Researcher: The surface this binder covers is a stretch of helices and loops where arginines lie beside tyrosines and leucines. It belongs to a transcriptional repressor from Chloroflexota, possibly just one domain of the protein.

The target is: MTINPLTTLPMLPDTDQDAVIMRAFHAAGHRITAPRLALLNILREQGGFLNVDTLYQIAAARGENLSLATVYRTLLLFKQMNLVEGRLVGDDQSREEYRFRSVRDFYTLTCKRCGAIVPVEPDIVEAFRQEVTETLGVTVLTAHSCFIGYCAACTAAMAAEE

The starting design, an 87-residue minibinder, is: QELSEEEEEELEQLRRYLQIFAPFFEENKASPEEIEFFKRDFARDVADAKEDGEDIEEAFEPFFQFLKFLYGNGGKGLLRRRLRRLQ

This is the structural model for those sequences.
């Protein structure tokens, strides 16, 4: 298996994540409150998927006086705002788990000859996102794309075969 | 006796809680202990939403989804654990 693990791409720095959070709350018209930030920070720190009970218990251990219903409602809010992604454990929605969306936008190239997956530099992806925003006057929330072509090695090999 | 505007609002929200959720509790045969637990949990959730500046009418549907979660297959262990803490 020659999978390039896209899950190893660099996470956004904390200051960039703060900007994403601020933008999401302002766009949705919701206030950033200390309890909401505390729950987001638990999700950011844990890095993986949590169920609602685990999040509630960590928050309680940190001194947050939130009801279980409030934690659940807040997770639904974060999911609606694209700050958090959910996954189902099995086929039952009552077993959903949640994690903070921290993976940077990325583009890849898939080599038609050898199958290698070549990541595009994150700064290139961000520049493209910004250019789309500026030229079209739109708001881009996420960007993800795949190029099809030939990797550097295959390109060189093909040139030598001529 | 006269009630403050805040006390009148709280009574109205309790009436709405009972009106909306009582059929769910009856259908799922919730015990009086469960109903009292959720009454307190909902009151705290509404207070949290009010402090957050949210429209408190928007707390009812997420709370209904929360109840469906707890009475579903994946939530019953959690429900039992929370009720045990009340004793």
């Amino acid at each position: 298996m020659t999978i390039n693990p896209l899950t190893t791409l660099p996470m956004l720095p904390d200051t960039d994540q703060d900007a994403v959070i601020m933008r999401a709350f302002h766009a949705a018209g919701h206030r950033i409150t200390a309890p909401r930030l505390a729950l987001l920070n638990i999700l950011r720190e844990q890095g993986g998927f949590l169920n609602v009970d685990t999040l509630y218990q960590i928050a309680a251990a940190r001194g947050e006086n939130l009801s279980l219903a409030t934690v659940y409602r807040t997770l639904l809010l974060f999911k609606q705002m694209n700050l958090v992604e959910g996954r189902l454990v099995g086929d039952d929605q009552s077993r959903e788990e949640y994690r903070f969306r921290s993976v940077r936008d990325f583009y890849t190239l898939t080599c038609k000859r050898c199958g290698a997956i070549v990541p595009v530099e994150p700064d290139i992806v961000e520049a493209f996102r910004q250019e789309v925003t500026e030229t079209l006057g739109v708001t881009v929330l996420t960007a993800h794309s795949c190029f099809i072509g030939y990797c550097a090695a295959c390109t060189a090999a093909m040139a030598a075969e001529e | 006796q006269e009630l403050s505007e805040e006390e009148e609002e709280e009574l109205e929200q309790l009436r709405r809680y009972l009106q909306i959720f009582a059929p769910f509790f009856e259908e799922n045969k919730a015990s009086p202990e469960e109903i009292e637990f959720f009454k307190r949990d909902f009151a705290r959730d509404v207070a949290d939403a009010k402090e957050d500046g949210e429209d408190i009418e928007e707390a009812f549907e997420p709370f209904f989804q929360f109840l469906k979660f707890l009475y579903g297959n994946g939530g019953k262990g959690l429900l039992r654990r929370r009720l045990r803490r009340l004793q």

How does it sit?

Modeller: Its second helix and the following loop bring mostly acidic side chains to the target's Arg36, Thr70 and Arg73. Its third and fourth helices cover the area around the target's Leu68 and Tyr72. All structures and binding effects here come from computation, with no measurement behind them. Each variant is compared with the parent, the best design up to that point.

Researcher: In the binder's second helix, Arg44 hydrogen-bonds to the target's Asn65 and rests against Ser67. What does arginine 44 to isoleucine do?

Modeller: It is predicted to impair binding, so Arg44 stays. The variant has no reliable placement on the target. A short, branched hydrocarbon may suit this polar spot poorly.

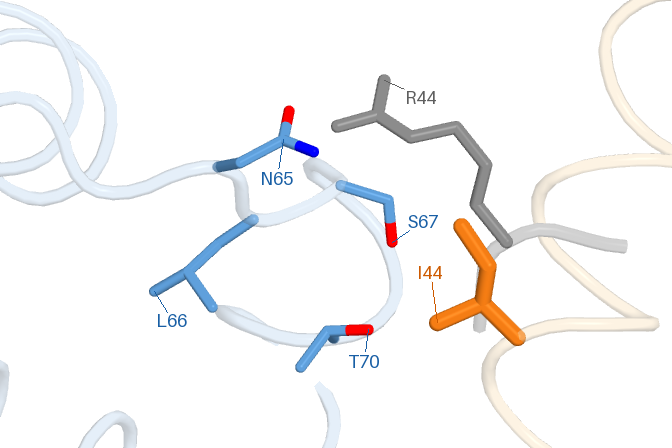
Arginine 44 to isoleucine near Asn65 and Ser67, with the old side chain gray, the new one orange and target residues blue. These views use one predicted model apiece and draw its polar contacts as dashes; a bond that most other predictions lack is treated as absent in the text.

Researcher: In the same helix, Asp52 forms a salt bridge with the target's Arg36, touches Thr33 and has a backbone hydrogen bond with Arg31. What about aspartate 52 to glutamate?

Modeller: This variant is predicted to bind more tightly and becomes the parent. Glu52 gives up Thr33, keeps the Arg31 and Arg36 interactions, and adds a salt bridge to the target's Arg73. The extra methylene probably lets the carboxylate reach between the arginines.

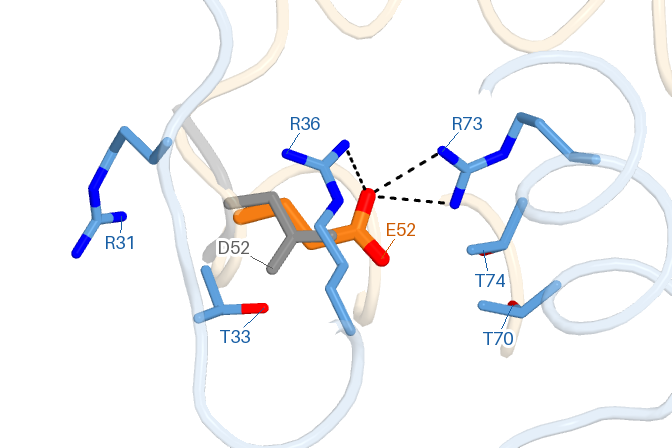
Aspartate 52 to glutamate, with the target's Arg31, Thr33, Arg36 and Arg73.

Researcher: Lys76, in the binder's fourth helix, has no lasting contact with the target. How does lysine 76 to asparagine fare?

Modeller: It is predicted to impair binding severely and is dropped. No dependable bound arrangement emerges, and the contacts do not explain why.

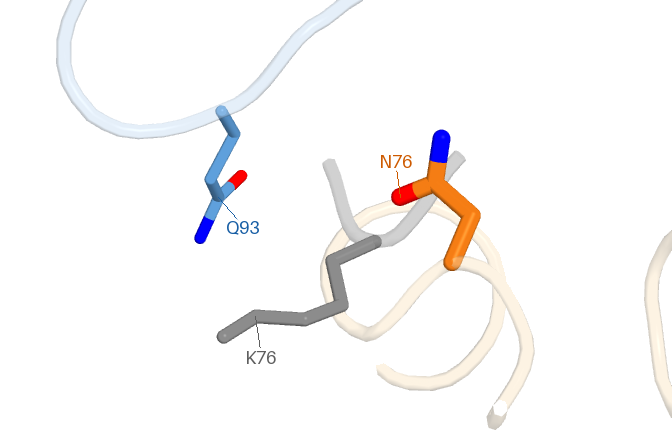
Lysine 76 to asparagine, overlaid on the parent's pose near the target's Gln93.

Researcher: Pro62, in the binder's third helix, lies against the target's Arg73. And proline 62 to aspartate?

Modeller: Much weaker binding is predicted, so proline remains. The variant's position on the target is uncertain. An acid beside an arginine looks attractive, but proline's rigid, nonpolar ring may matter for packing or for the local backbone shape.

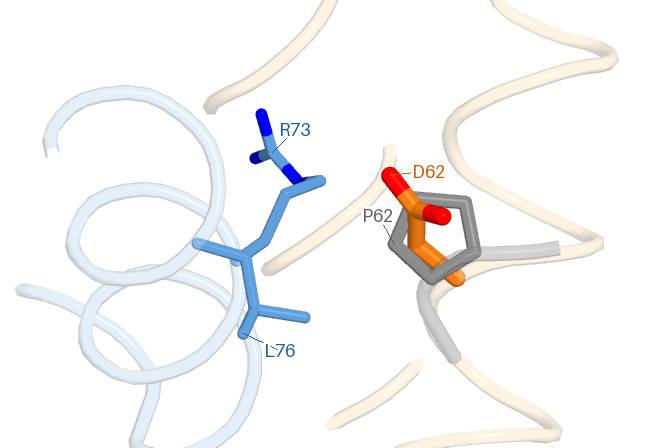
Proline 62 to aspartate beside the target's Arg73 and Leu76.

Researcher: Further along that helix, Gln65 touches the target's Leu76. What happens with glutamine 65 to lysine?

Modeller: That variant is predicted to bind far more weakly, and the parent is unchanged. It too lacks a trustworthy pose. Possibly a positive charge is unwelcome against a leucine, on a surface already rich in arginine.

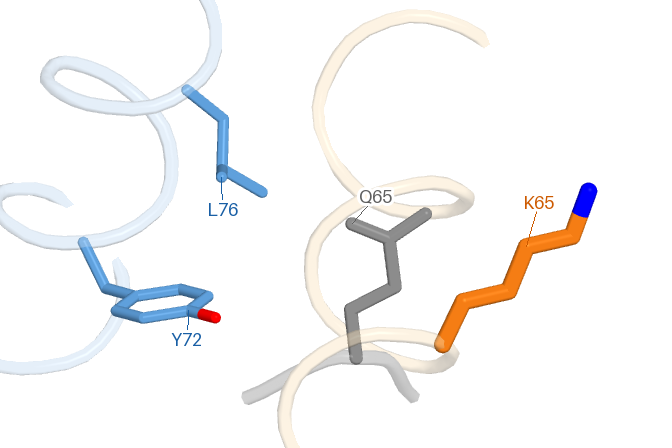
Glutamine 65 to lysine, overlaid on the parent's pose by the target's Tyr72 and Leu76.

Researcher: The binder's Phe69, also in the third helix, packs against the target's Val52 and Tyr72. What of phenylalanine 69 to methionine?

Modeller: The replacement is predicted to improve binding and is carried forward with Glu52. Met69 keeps Tyr72 and loses Val52, so added contact does not account for the gain. A flexible nonpolar chain may settle against the tyrosine more comfortably than a rigid ring.

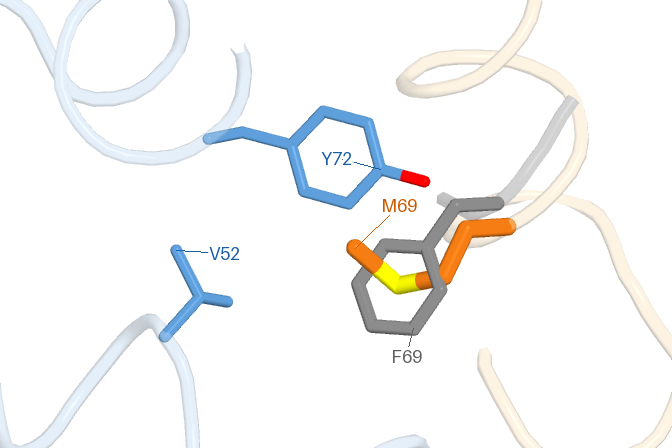
Phenylalanine 69 to methionine, with the target's Val52 and Tyr72.

Researcher: Back in the second helix, Asp41 hydrogen-bonds to the backbone of the target's Ala69. What follows from aspartate 41 to glutamate?

Modeller: Tighter binding is predicted, and Glu41 joins Glu52 and Met69 in the parent. It bonds to the backbone of both Leu68 and Ala69 on the target, and the binder's Arg82 now also touches Leu68. The longer side chain probably positions its carboxylate better for accepting hydrogen bonds from those backbone amides.

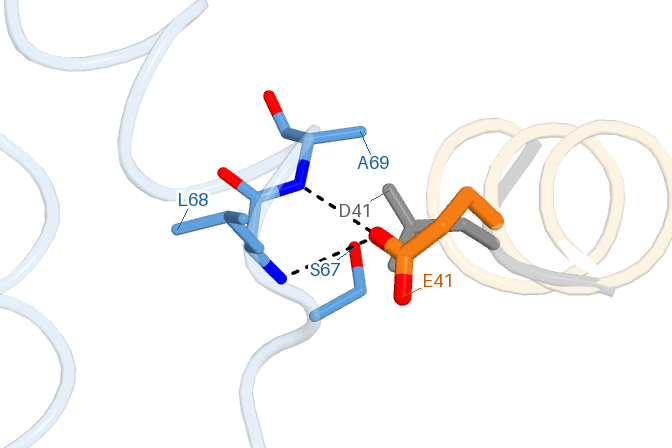
Aspartate 41 to glutamate beside the target's Ser67, Leu68 and Ala69.

Researcher: In this parent, the binder's Pro62 still rests on the target's Arg73. How does proline 62 to aspartate do here?

Modeller: Again it is predicted to impair binding greatly, and it is discarded. This time contacts can be assigned: Asp62 touches the target's Arg73 and Leu76, but forms no salt bridge. Burying a charge without pairing it could be costly, as could losing the proline ring.

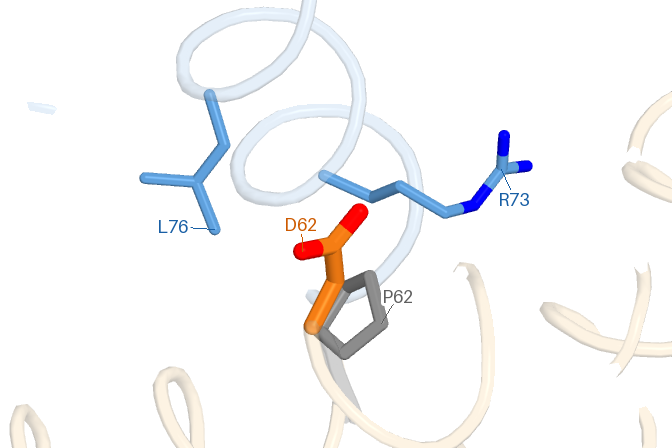
Proline 62 to aspartate in the updated parent, with the target's Arg73 and Leu76.

Researcher: In the loop after the binder's second helix, Glu54 hydrogen-bonds to the target's His30 and forms a salt bridge with Arg36. What is the effect of glutamate 54 to isoleucine?

Modeller: The variant is predicted to bind more weakly, so Glu54 stays. Ile54 only grazes the target's Arg36 and Arg73. Backbone hydrogen bonds also disappear between the binder's Glu52 and the target's Arg31, and between the binder's Asn73 and the target's Ser94. Removing the carboxylate likely loosens the fit beyond the loop itself.

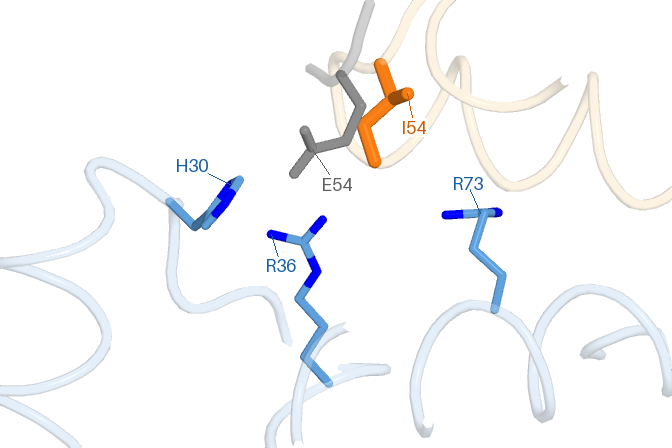
Glutamate 54 to isoleucine among the target's His30, Arg36 and Arg73.

Researcher: With the same His30 and Arg36 contacts at stake, what about glutamate 54 to aspartate?

Modeller: Predicted binding is essentially unchanged, and the parent keeps glutamate. Asp54 preserves both interactions and adds a salt bridge to the target's Arg73, with no clear benefit. The charge seems to matter more here than the length.

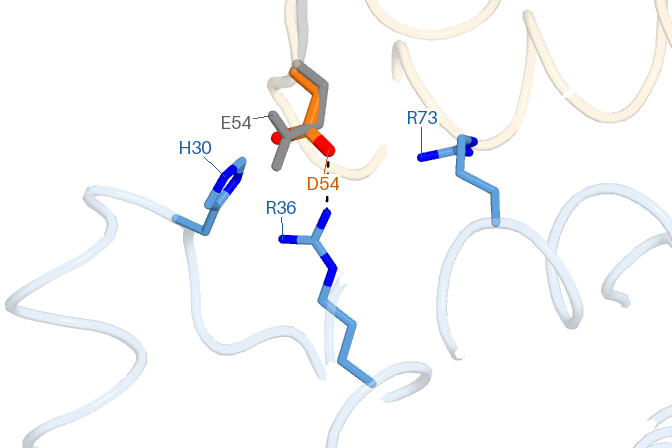
Glutamate 54 to aspartate, with the target's His30, Arg36 and Arg73.

Researcher: In the current parent, the binder's Met69 lies against the target's Tyr72 and Ser94. What does methionine 69 to alanine give?

Modeller: It is predicted to impair binding and is not kept. Ala69 still touches Tyr72 but no longer Ser94, and the binder's Asn73 loses its backbone hydrogen bond with that serine. A methyl group is probably too small to fill the space.

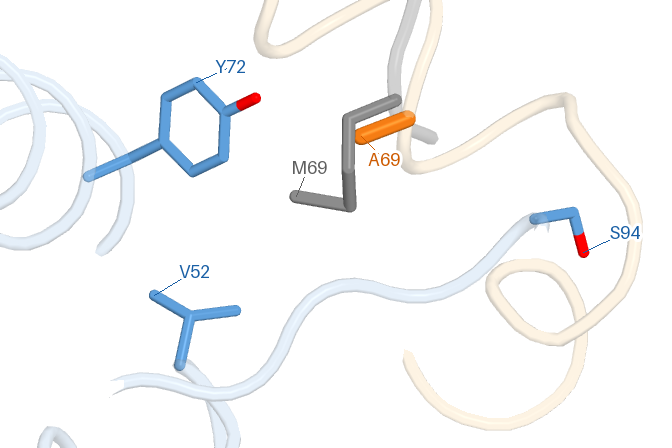
Methionine 69 to alanine near the target's Val52, Tyr72 and Ser94.

Researcher: Arg85, near the end of the binder's fourth helix, makes no persistent contact with the target. And arginine 85 to alanine?

Modeller: The prediction is about the same as for the parent, which stays in place. Ala85 does not engage the target either, consistent with a position outside the interface.

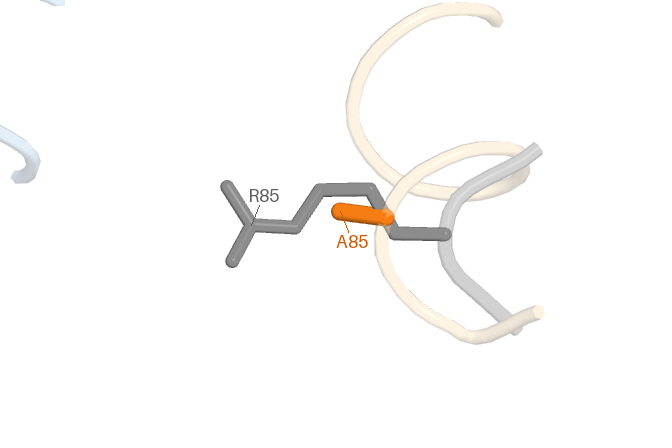
Arginine 85 to alanine, with no target residue near enough to show.

Researcher: Returning to the binder's Glu54, which pairs with the target's His30 and Arg36, how does glutamate 54 to leucine compare?

Modeller: Leucine is predicted to impair binding and is set aside. Like isoleucine, it merely brushes the target's Arg36 and Arg73. The hydrocarbons branch differently but fare alike, which points to the missing acid as the cause.

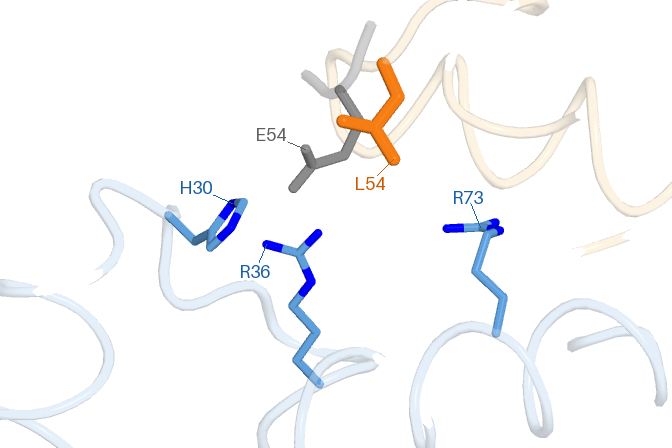
Glutamate 54 to leucine beside the target's His30, Arg36 and Arg73.

Researcher: What if those His30 and Arg36 partners are offered glutamate 54 to arginine?

Modeller: That variant is predicted to bind much more weakly, so glutamate is retained. No convincing docked arrangement remains. Reversing the charge presumably replaces attraction to the target's arginines with repulsion, which would explain a larger loss than with neutral side chains.

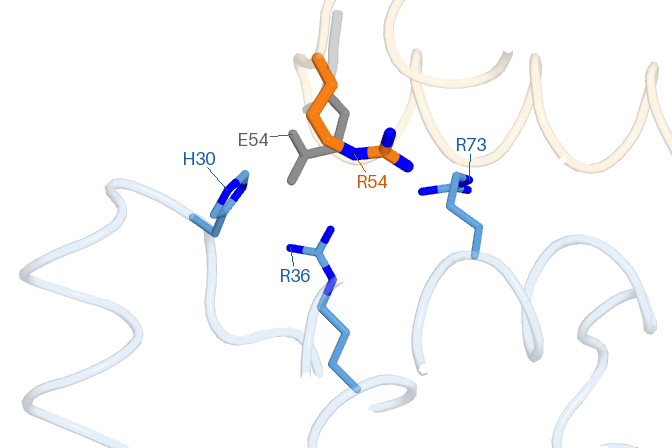
Glutamate 54 to arginine, overlaid on the parent's pose with the target's His30, Arg36 and Arg73.

Researcher: The binder's Arg44 still bonds to the target's Asn65 and touches Ser67. What comes of arginine 44 to glutamate?

Modeller: It is predicted to leave binding much as it is, and Arg44 remains. Glu44 keeps the Ser67 contact without the hydrogen bond, so neither that bond nor the positive charge appears essential. Taken with isoleucine, this suggests a preference for a long polar side chain, although the two replacements are made in different parents.

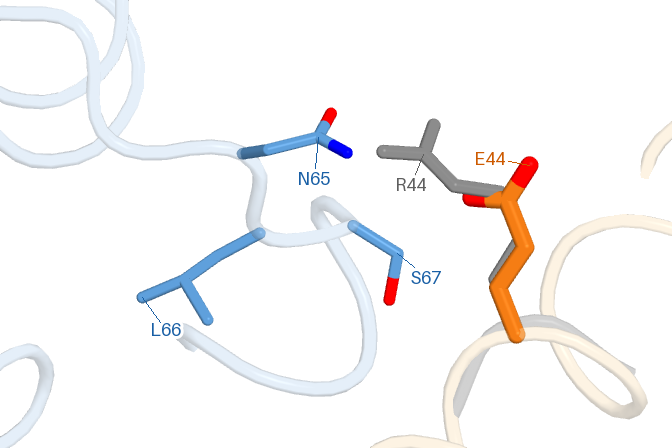
Arginine 44 to glutamate near the target's Asn65, Leu66 and Ser67.

Researcher: And methionine 69 to glycine, where the binder meets the target's Tyr72 and Ser94?

Modeller: Weaker binding is predicted, and methionine stays. Gly69 has no steady hold on the target. As with alanine, lost packing is the likely cause, and glycine may also destabilize the helix.

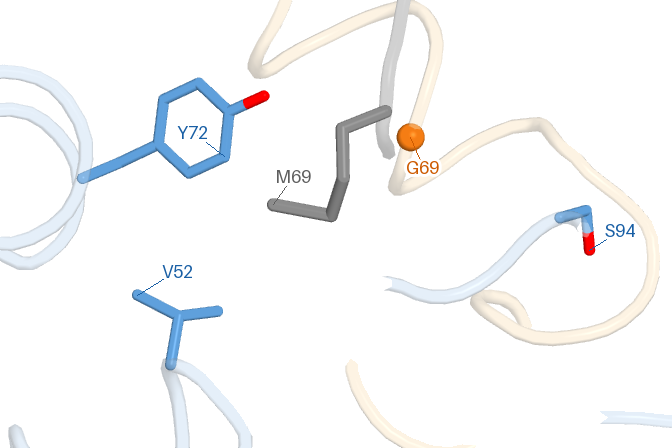
Methionine 69 to glycine, with the target's Val52, Tyr72 and Ser94.

Researcher: Which design is best overall?

Modeller: The one combining aspartate 41 to glutamate, aspartate 52 to glutamate and phenylalanine 69 to methionine. It is predicted to bind far more tightly than the starting design, and its interface is modelled with confidence.

Its sequence is: QELSEEEEEELEQLRRYLQIFAPFFEENKASPEEIEFFKREFARDVADAKEEGEDIEEAFEPFFQFLKMLYGNGGKGLLRRRLRRLQ

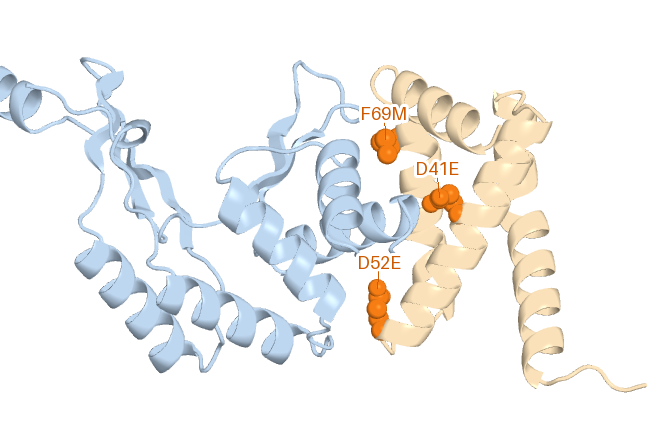
The whole final complex, with the target pale blue, the binder pale orange and the side chains that differ from the start as orange spheres.

Researcher: So what does this target want from a binder?

Modeller: The predictions favor well-placed acids next to a nonpolar patch. On the binder, glutamate suits position 41, reaching the backbone of the target's Leu68 and Ala69, and position 52, spanning the target's Arg36 and Arg73. Position 54 takes either acid for the target's His30 and Arg36. The binder's Asp45 and Asp48 also bond to the target's Thr70, though no variant tests them.

Against the target's Tyr72, methionine at binder position 69 is favored over phenylalanine, alanine or glycine. The binder's Phe63, Phe66 and Leu78 add packing around the target's Leu68 and Ala69, while its Arg81 pairs with the target's Asp53, all likewise untested. Binder position 44 accepts arginine or glutamate, and 85 tolerates alanine.

The predictions argue against hydrocarbons or a positive charge at binder position 54, isoleucine at 44, lysine at 65 and asparagine at 76. They also favor keeping proline over aspartate at 62, so a neighboring target arginine is not reason enough to add an acid.